The binder covers a patch of strands and adjoining loops on a bacterial DUF1579 domain-containing protein, a surface that mixes aromatic, aliphatic and charged side chains with glycines. It is a 65-residue minibinder, made of two helices joined by a loop. All structures and outcomes here are computed predictions, and none comes from an experiment.

Target sequence: MKSLCLAMLMSAVVAAPQPSAARSDSPPPQTPAAPHHGQRDFDWEIGTWDTRLKRLREPLSGKTEWLEYAGTSVVKQVMDGRANLVELDVRGSAGRITGVSLRLYQPASGQWTLHFANLANGLMTEPMHGSFKDGQGSFYGQDTVHGRVVPVRFLMVPAGAGQWRFEQAYSADGGQHWETNWIAIDTRRKQ

Starting binder: SEEELIELQLRFLRRQWRRDFRRMARRGAFDEEEFQRHWRRFAKQQDFLQNLLEAVRRRRRRRKR

This is the structural model for those sequences.
């Protein structure tokens, strides 16, 4: 029936404006010879992962029921690391979640955008923006919950033993307090 | 109608916010303090209009009964 469960976790916000495709042909600013780009920030994620995931049934409701899923995440490098693509496919008693995430590197800022498309409806979310610091990724975006636009935070954190933890959170008070509503633990699958 | 006017105001507010958010993201290093300041301002305005819209809708439902 409806993909309300997927919409509650990764709402498909229709991005009304079409961004300009204009490109500057100006040479990039000259940089010192030593610094490395953040283009390699996602190298750790490339490969196949066993995913255990849970999501809050009703974010920002005061209720604490979690729904659990298990399956796979497959991450592929695209365009020499300037992008990467994640395929998510997990199942649980509440149904199946299938989606893709496209990550795009922005050389001018050293940051990344994260895009998610829920395959149940085929719509791409508005991007989240952020970067890695000290081996951890922090990304910010927005979503709509019960007719209100709220901030979204997405964290990517090493969890030891070949594992990574992914957390999504909403805030009902403009970023002062965060309620986690999505937790994924990815364990690298040995080939 | 009063309801329609408030809905339009919310759409304008949210459109402005999306433009501000994109501008913050494009300028390079995402500044969490600036982000939180803008969110607090936006959240206050959004809460006011959303609560007003809900109050108008409650009044309309009572009159229809």
């Amino acid at each position: 029936m409806k993909s309300l469960c997927l919409a509650m976790l990764m709402s498909a916000v229709v991005a009304a404006p079409q961004p300009s495709a204009a490109r500057s042909d100006s040479p990039p600013p000259q940089t010192p010879a030593a610094p490395h780009h953040g283009q390699r920030d996602f190298d750790w994620e490339i490969g196949t992962w066993d995913t255990r995931l849970k999501r809050l049934r009703e974010p920002l409701s005061g209720k604490t029921e979690w729904l659990e899923y298990a399956g796979t995440s497959v991450v592929k490098q695209v365009m020499d690391g300037r992008a990467n693509l994640v395929e998510l496919d997990v199942r649980g008693s509440a149904g199946r979640i299938t989606g893709v995430s496209l990550r795009l590197y922005q050389p001018a800022s050293g940051q990344w955008t994260l895009h998610f498309a829920n395959l149940a409806n085929g719509l791409m979310t508005e991007p989240m923006h952020g970067s890695f610091k000290d081996g951890q990724g922090s990304f910010y975006g927005q979503d709509t919950v019960h007719g209100r636009v709220v901030p979204v935070r997405f964290l990517m954190v090493p969890a030891g033993a070949g594992q990574w933890r992914f957390e999504q959170a909403y805030s009902a008070d403009g970023g002062q307090h965060w309620e986690t509503n999505w937790i994924a633990i990815d364990t690298r699958r040995k080939q | 109608s009063e309801e329609e006017l408030i809905e339009l105001q919310l759409r304008f507010l949210r459109r402005q916010w999306r433009r501000d958010f994109r501008r913050m993201a494009r300028r390079g290093a995402f500044d969490e303090e600036e982000f939180q300041r803008h969110w607090r301002r936006f959240a206050k305005q959004q809460d006011f209009l959303q609560n007003l819209l809900e109050a108008v809708r409650r009044r309309r439902r009572r009159r229809k009964r």

At the outset, the binder's first helix lies against the target's E126, H129 and Q142, and its loop meets Y140. The second helix runs from Y140 past P151 and V149 to R148. Each mutant is made from the running best and compared with it, and every change is in the binder.

The predicted verdict on F21L, E32L and N51Y together is reduced binding. In the first helix, F21 lays its ring against the target's H129 and G141, while in the second, E32 hydrogen-bonds to Y140 and N51 to R148. The mutant has no reliable placement on the target, so its contacts cannot be read and no single change can be blamed.

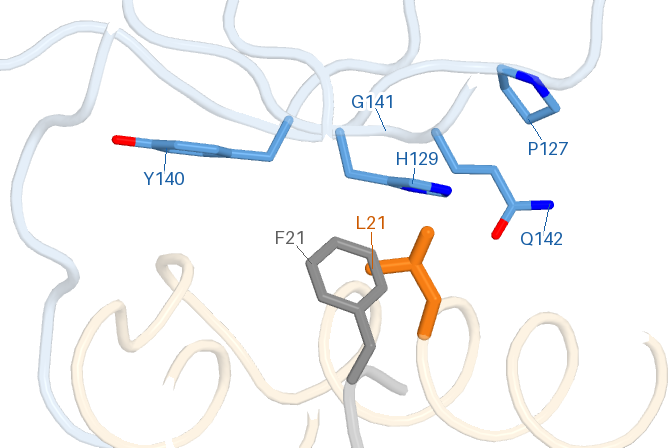
F21L beside the target's H129, Y140 and G141, with the old side chain gray, the new one orange and target residues blue. Throughout, dashed lines are the polar contacts of just the one model drawn; a bond that most other predictions lack is treated as absent in the text.

A29I, Q46R and N51D may render the binder less potent at binding than the running best, the prediction suggests. A29 sits in the loop, at the edge of the interface. Q46, in the second helix, lies against the target's R148 and V149 and hydrogen-bonds to the V149 backbone. An arginine there could repel R148, but this mutant also lacks a trustworthy model, so that remains a guess.

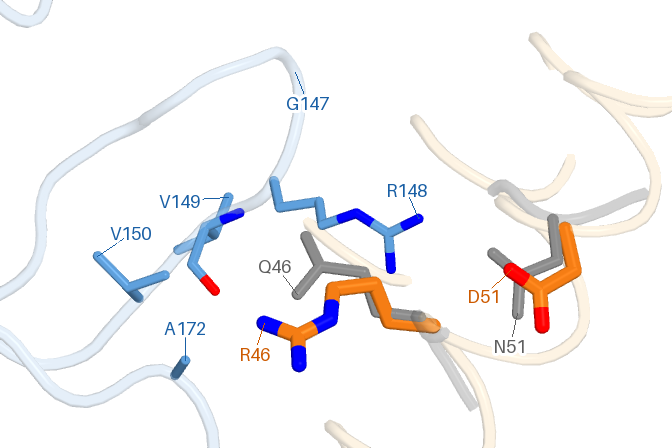
Q46R and N51D near the target's R148 and V149, with the mutant laid onto the earlier pose.

The complex bearing D47E and N51E is predicted to be about as tight as with the running best. The longer acid at 47 keeps the salt bridge to the target's R148, while E51 gives up the asparagine's hydrogen bond to it. The binder's R18 also loses its salt bridge to E126. Neither lost contact seems essential, and the starting design stays.

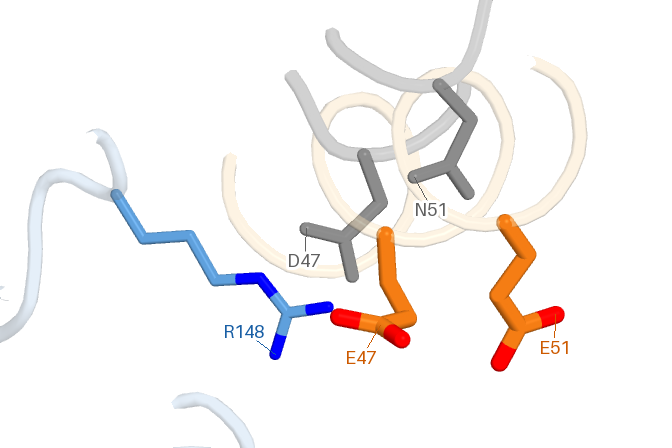
D47E and N51E beside the target's R148.

The F30I form of the binder is predicted to grip the target far more tightly. This loop position rests against the target's Y140 both before and after, and a compact, branched side chain may fit there better than a ring. Elsewhere, the binder's Q36 gains a hydrogen bond to the G175 backbone, while R18 loses its salt bridge to E126 and E32 its hydrogen bond to Y140. These contacts hardly explain the size of the gain. F30I is carried forward.

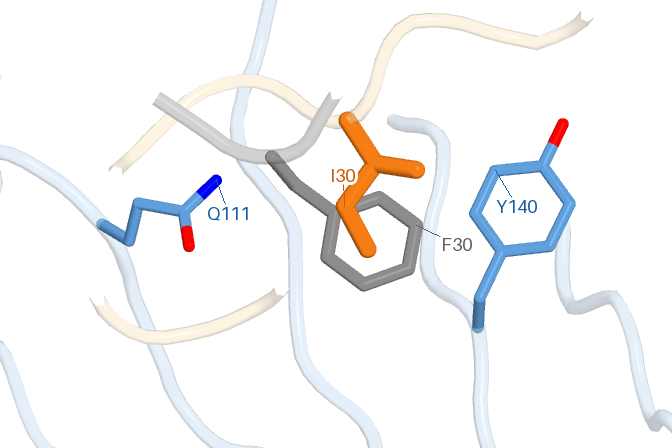
F30I with the target's Q111 and Y140.

For W39F with Q50L, the computed verdict is improved binding. Both lie in the second helix. The smaller ring at 39 keeps the tryptophan's contacts with the target's Q142, V149, V150 and P151, but not G174. L50 lies along R148 as the glutamine does, plausibly suiting the hydrocarbon stem of that arginine. The binder resettles, with E32 regaining its hydrogen bond to Y140 and N51 losing its bond to R148. The changes share the credit, and both are kept.

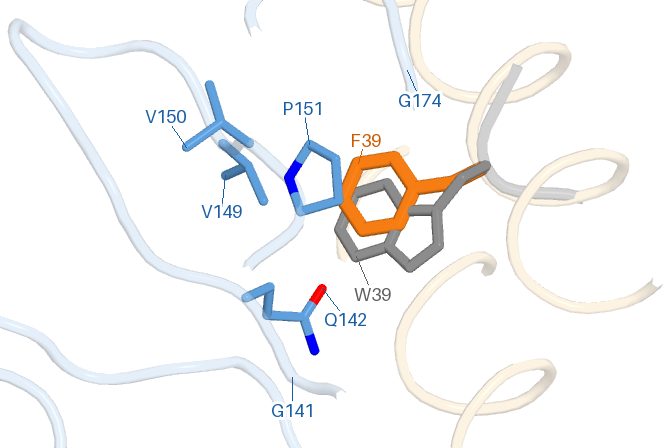
W39F among the target's Q142, V149, V150 and P151, with the old binder laid onto the new pose.

R22L, R23N and F39M are expected to leave the binder less potent at binding. Neither first-helix arginine has a lasting target contact in the running best, and of their replacements only L22 grazes the target, at H129. M39 keeps P151 but trades Q142, V149 and V150 for G174 and W178. The binder moves, and its E32 loses both Y140 and a salt bridge to R153. A ring at 39 may hold the helix in place better than a flexible chain, though this mutant cannot isolate that effect.

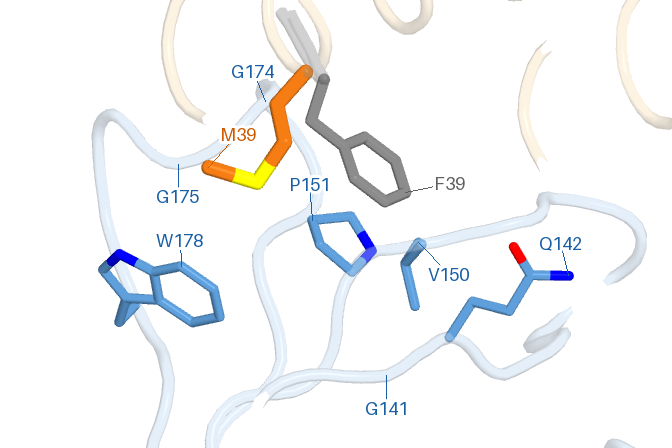
F39M with the target's V150, P151, G174 and W178.

The complex bearing R18G and A25E is modelled as much looser. In the first helix, R18 only brushes the target's P17, and G18 makes no lasting contact. E25 keeps the alanine's contact with H129 and adds a hydrogen bond to it, but the binder is displaced: its F21 leaves G141, I30 leaves Y140, and E32 loses R153. Glycine may weaken the helix, and glutamate may be too large for a spot that alanine fits.

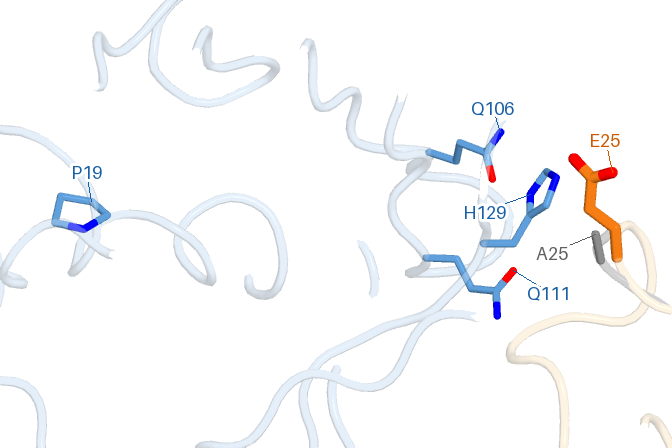
A25E near the target's Q106, Q111 and H129.

The form with R18H and F35Y is predicted to grip much less tightly. H18 reaches the target's Q142 and hydrogen-bonds to it. In the second helix, Y35 keeps the phenylalanine's contacts with Y140 and P151 and adds a hydrogen bond to the G141 backbone. These gains do not explain the result, although burying polar groups costs them their bonds to water, which new partners may not repay.

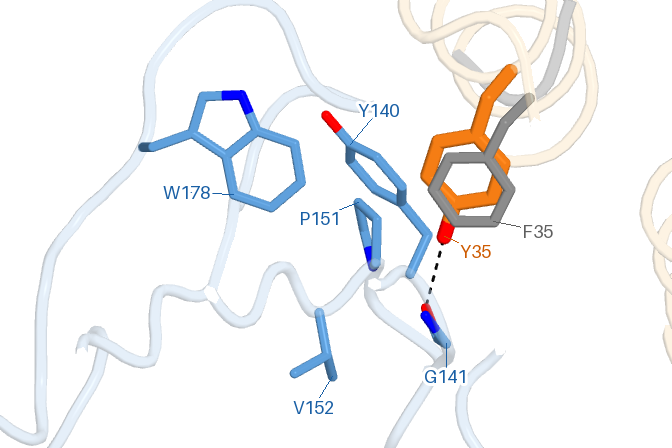
F35Y among the target's Y140, G141 and P151.

The predicted verdict on R22K, I30H and D47F is sharply reduced binding. R22 has no regular partner, but I30 rests on the target's Y140 and D47 pairs with R148. No dependable pose emerges for the mutant. A polar ring at 30 and the loss of the charge at 47 are both plausible causes.

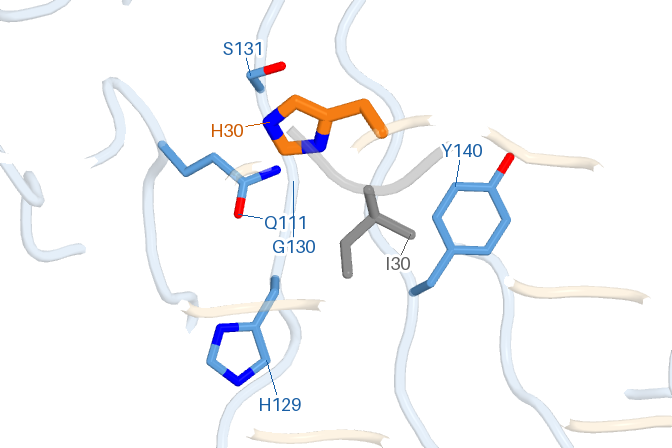
I30H near the target's H129 and Y140, with the mutant laid onto the earlier pose.

R26N, R37K and R40M are computed to make the binder more potent at binding. Position 26, late in the first helix, only skims the target either way, and 37, in the second, stays clear of it. M40 lies against the target's G174 and Q176 as the arginine does, perhaps covering that loop without the cost of shielding a charge from water. The binder's I30 also gains a backbone hydrogen bond to Q111. All three changes are carried forward, with the credit undivided.

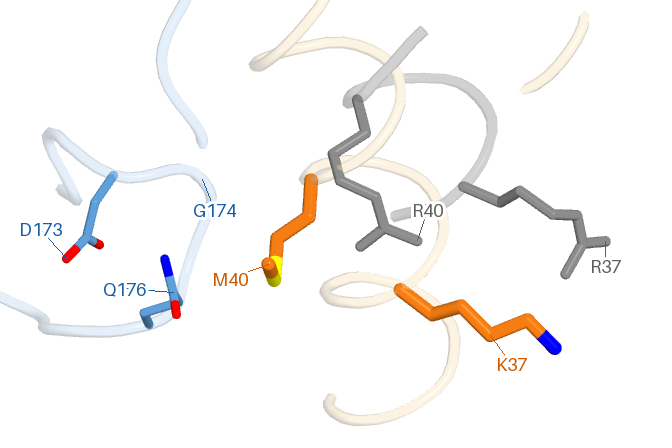
R40M and R37K, with the target's D173, G174 and Q176.

The complex bearing I6L is likely no different in predicted tightness. Neither side chain engages the target from this spot early in the first helix. New hydrogen bonds from the binder's A25 and G28 backbone to the target's Q111 bring no evident benefit, and the change is not kept.

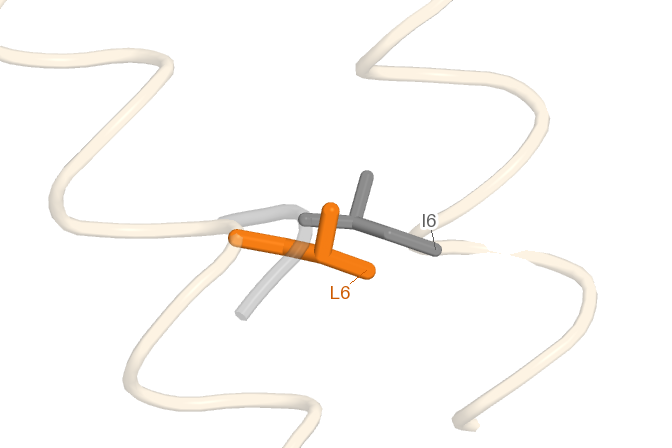
I6L, with no target residue near enough to be drawn.

The form with F35L, A43P and Q46Y grips far less tightly in the prediction. All three lie in the second helix. L35 still meets the target's Y140 and P151 and adds W178, while P43 loses the alanine's faint touch on G174 and probably distorts the helix. Y46 merely grazes G147 and R148, forfeiting the glutamine's hydrogen bond to the V149 backbone. The binder's R14 also loses its bond to the G147 backbone, and M40 leaves G174 and Q176.

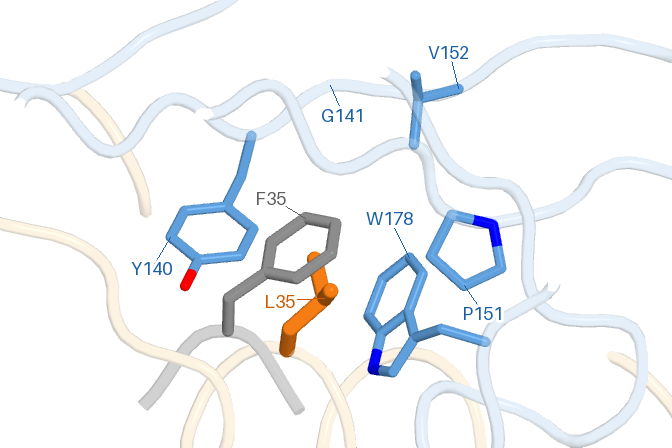
F35L in the combined mutant, with the target's Y140, P151 and W178.

For F35L alone, the computed verdict is reduced binding. Leucine keeps the target's Y140 but loses P151 as the binder repositions, and the binder's F21 slips off G141. Since leucine touches both Y140 and P151 in the previous mutant, the flat shape of phenylalanine may matter as much as its reach. The smaller loss here suggests that A43P, Q46Y or both add a penalty of their own.

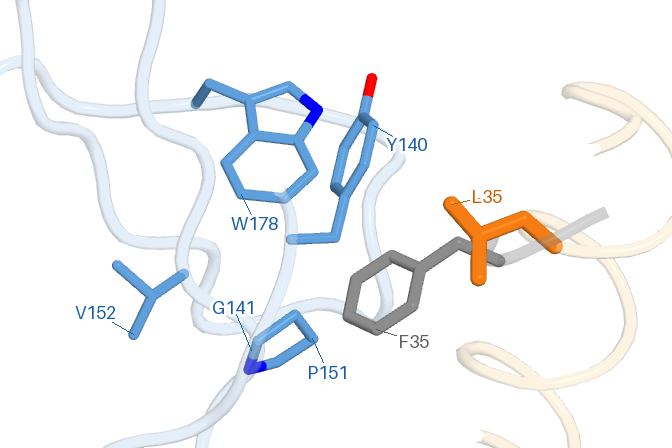
F35L alone, with the target's Y140, G141 and P151.

A29P is predicted to render the binder more potent at binding. Alanine hardly reaches the target's Q111, whereas proline sits against it. The binder's F21 gains contact with Y140 and Q36 with Q176, although I30 loses its backbone hydrogen bond to Q111. Proline restricts the backbone, which in a loop may favor the bound shape. A29P joins the running best.

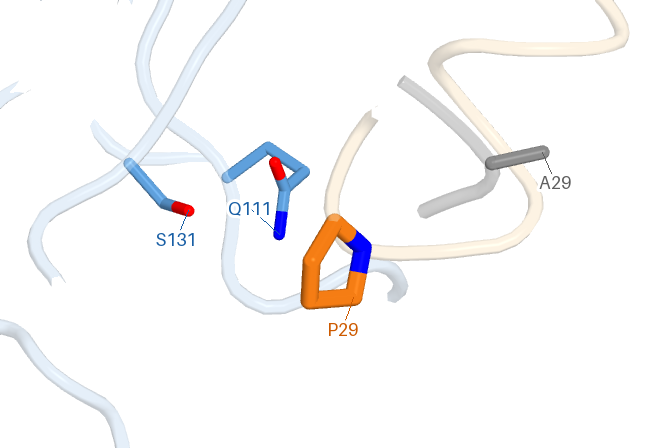
A29P with the target's Q111 and S131, the old binder laid onto the new pose.

The complex bearing F21Y and E32D is predicted to be looser. Y21 hydrogen-bonds to the target's H129 and the Y140 backbone, but gives up the phenylalanine's close fit against Y140 and G141. The shorter D32 keeps its bond to Y140 yet loses the salt bridge to R153. New bonds from the binder's backbone to Q111 apparently do not compensate, and the running best stands.

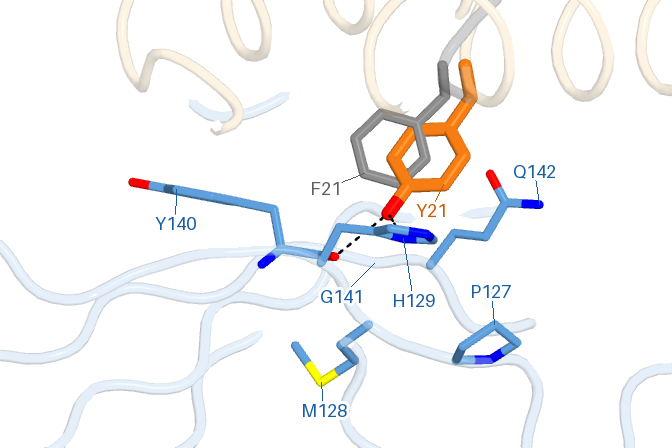
F21Y among the target's H129, Y140 and G141.

The best design overall carries R26N, A29P, F30I, R37K, W39F, R40M and Q50L. It is predicted to bind far better than the start, with a confidently modelled interface.

Final binder: SEEELIELQLRFLRRQWRRDFRRMANRGPIDEEEFQKHFMRFAKQQDFLLNLLEAVRRRRRRRKR

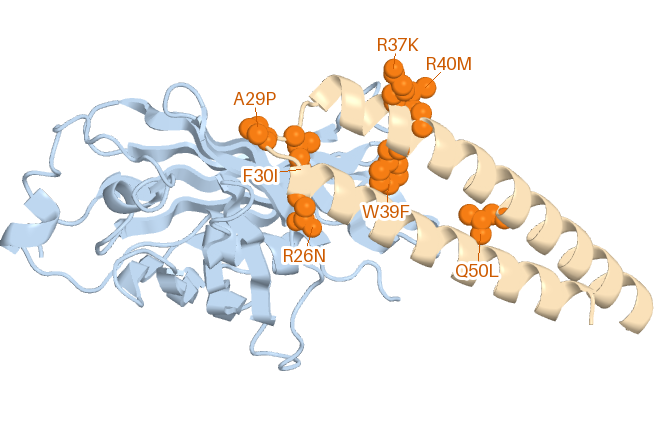
The final complex, with the target pale blue, the binder pale orange and side chains that differ from the start as orange spheres.

On this target, the predictions favor close-fitting nonpolar side chains over H129, Y140 and the stretch from V149 to P151. The clearest preferences, each tested alone, are isoleucine at binder position 30 against Y140, proline at 29 against Q111, and phenylalanine at 35 across Y140 and P151. Combined changes also point to phenylalanine at 21 and 39, a small residue at 25, methionine at 40 and leucine at 50.

Polar residues appear useful where they meet a matching partner: glutamate at 32 for Y140 and R153, glutamine at 46 for the V149 backbone, and either acid at 47 for R148. The predictions lean against glycine at 18 or proline at 43 within the helices, and against polar replacements at 21, 25, 30 and 35, though all of these come with other changes. Extra hydrogen bonds alone are a poor guide here, since several mutants gain them and are still predicted to bind less well.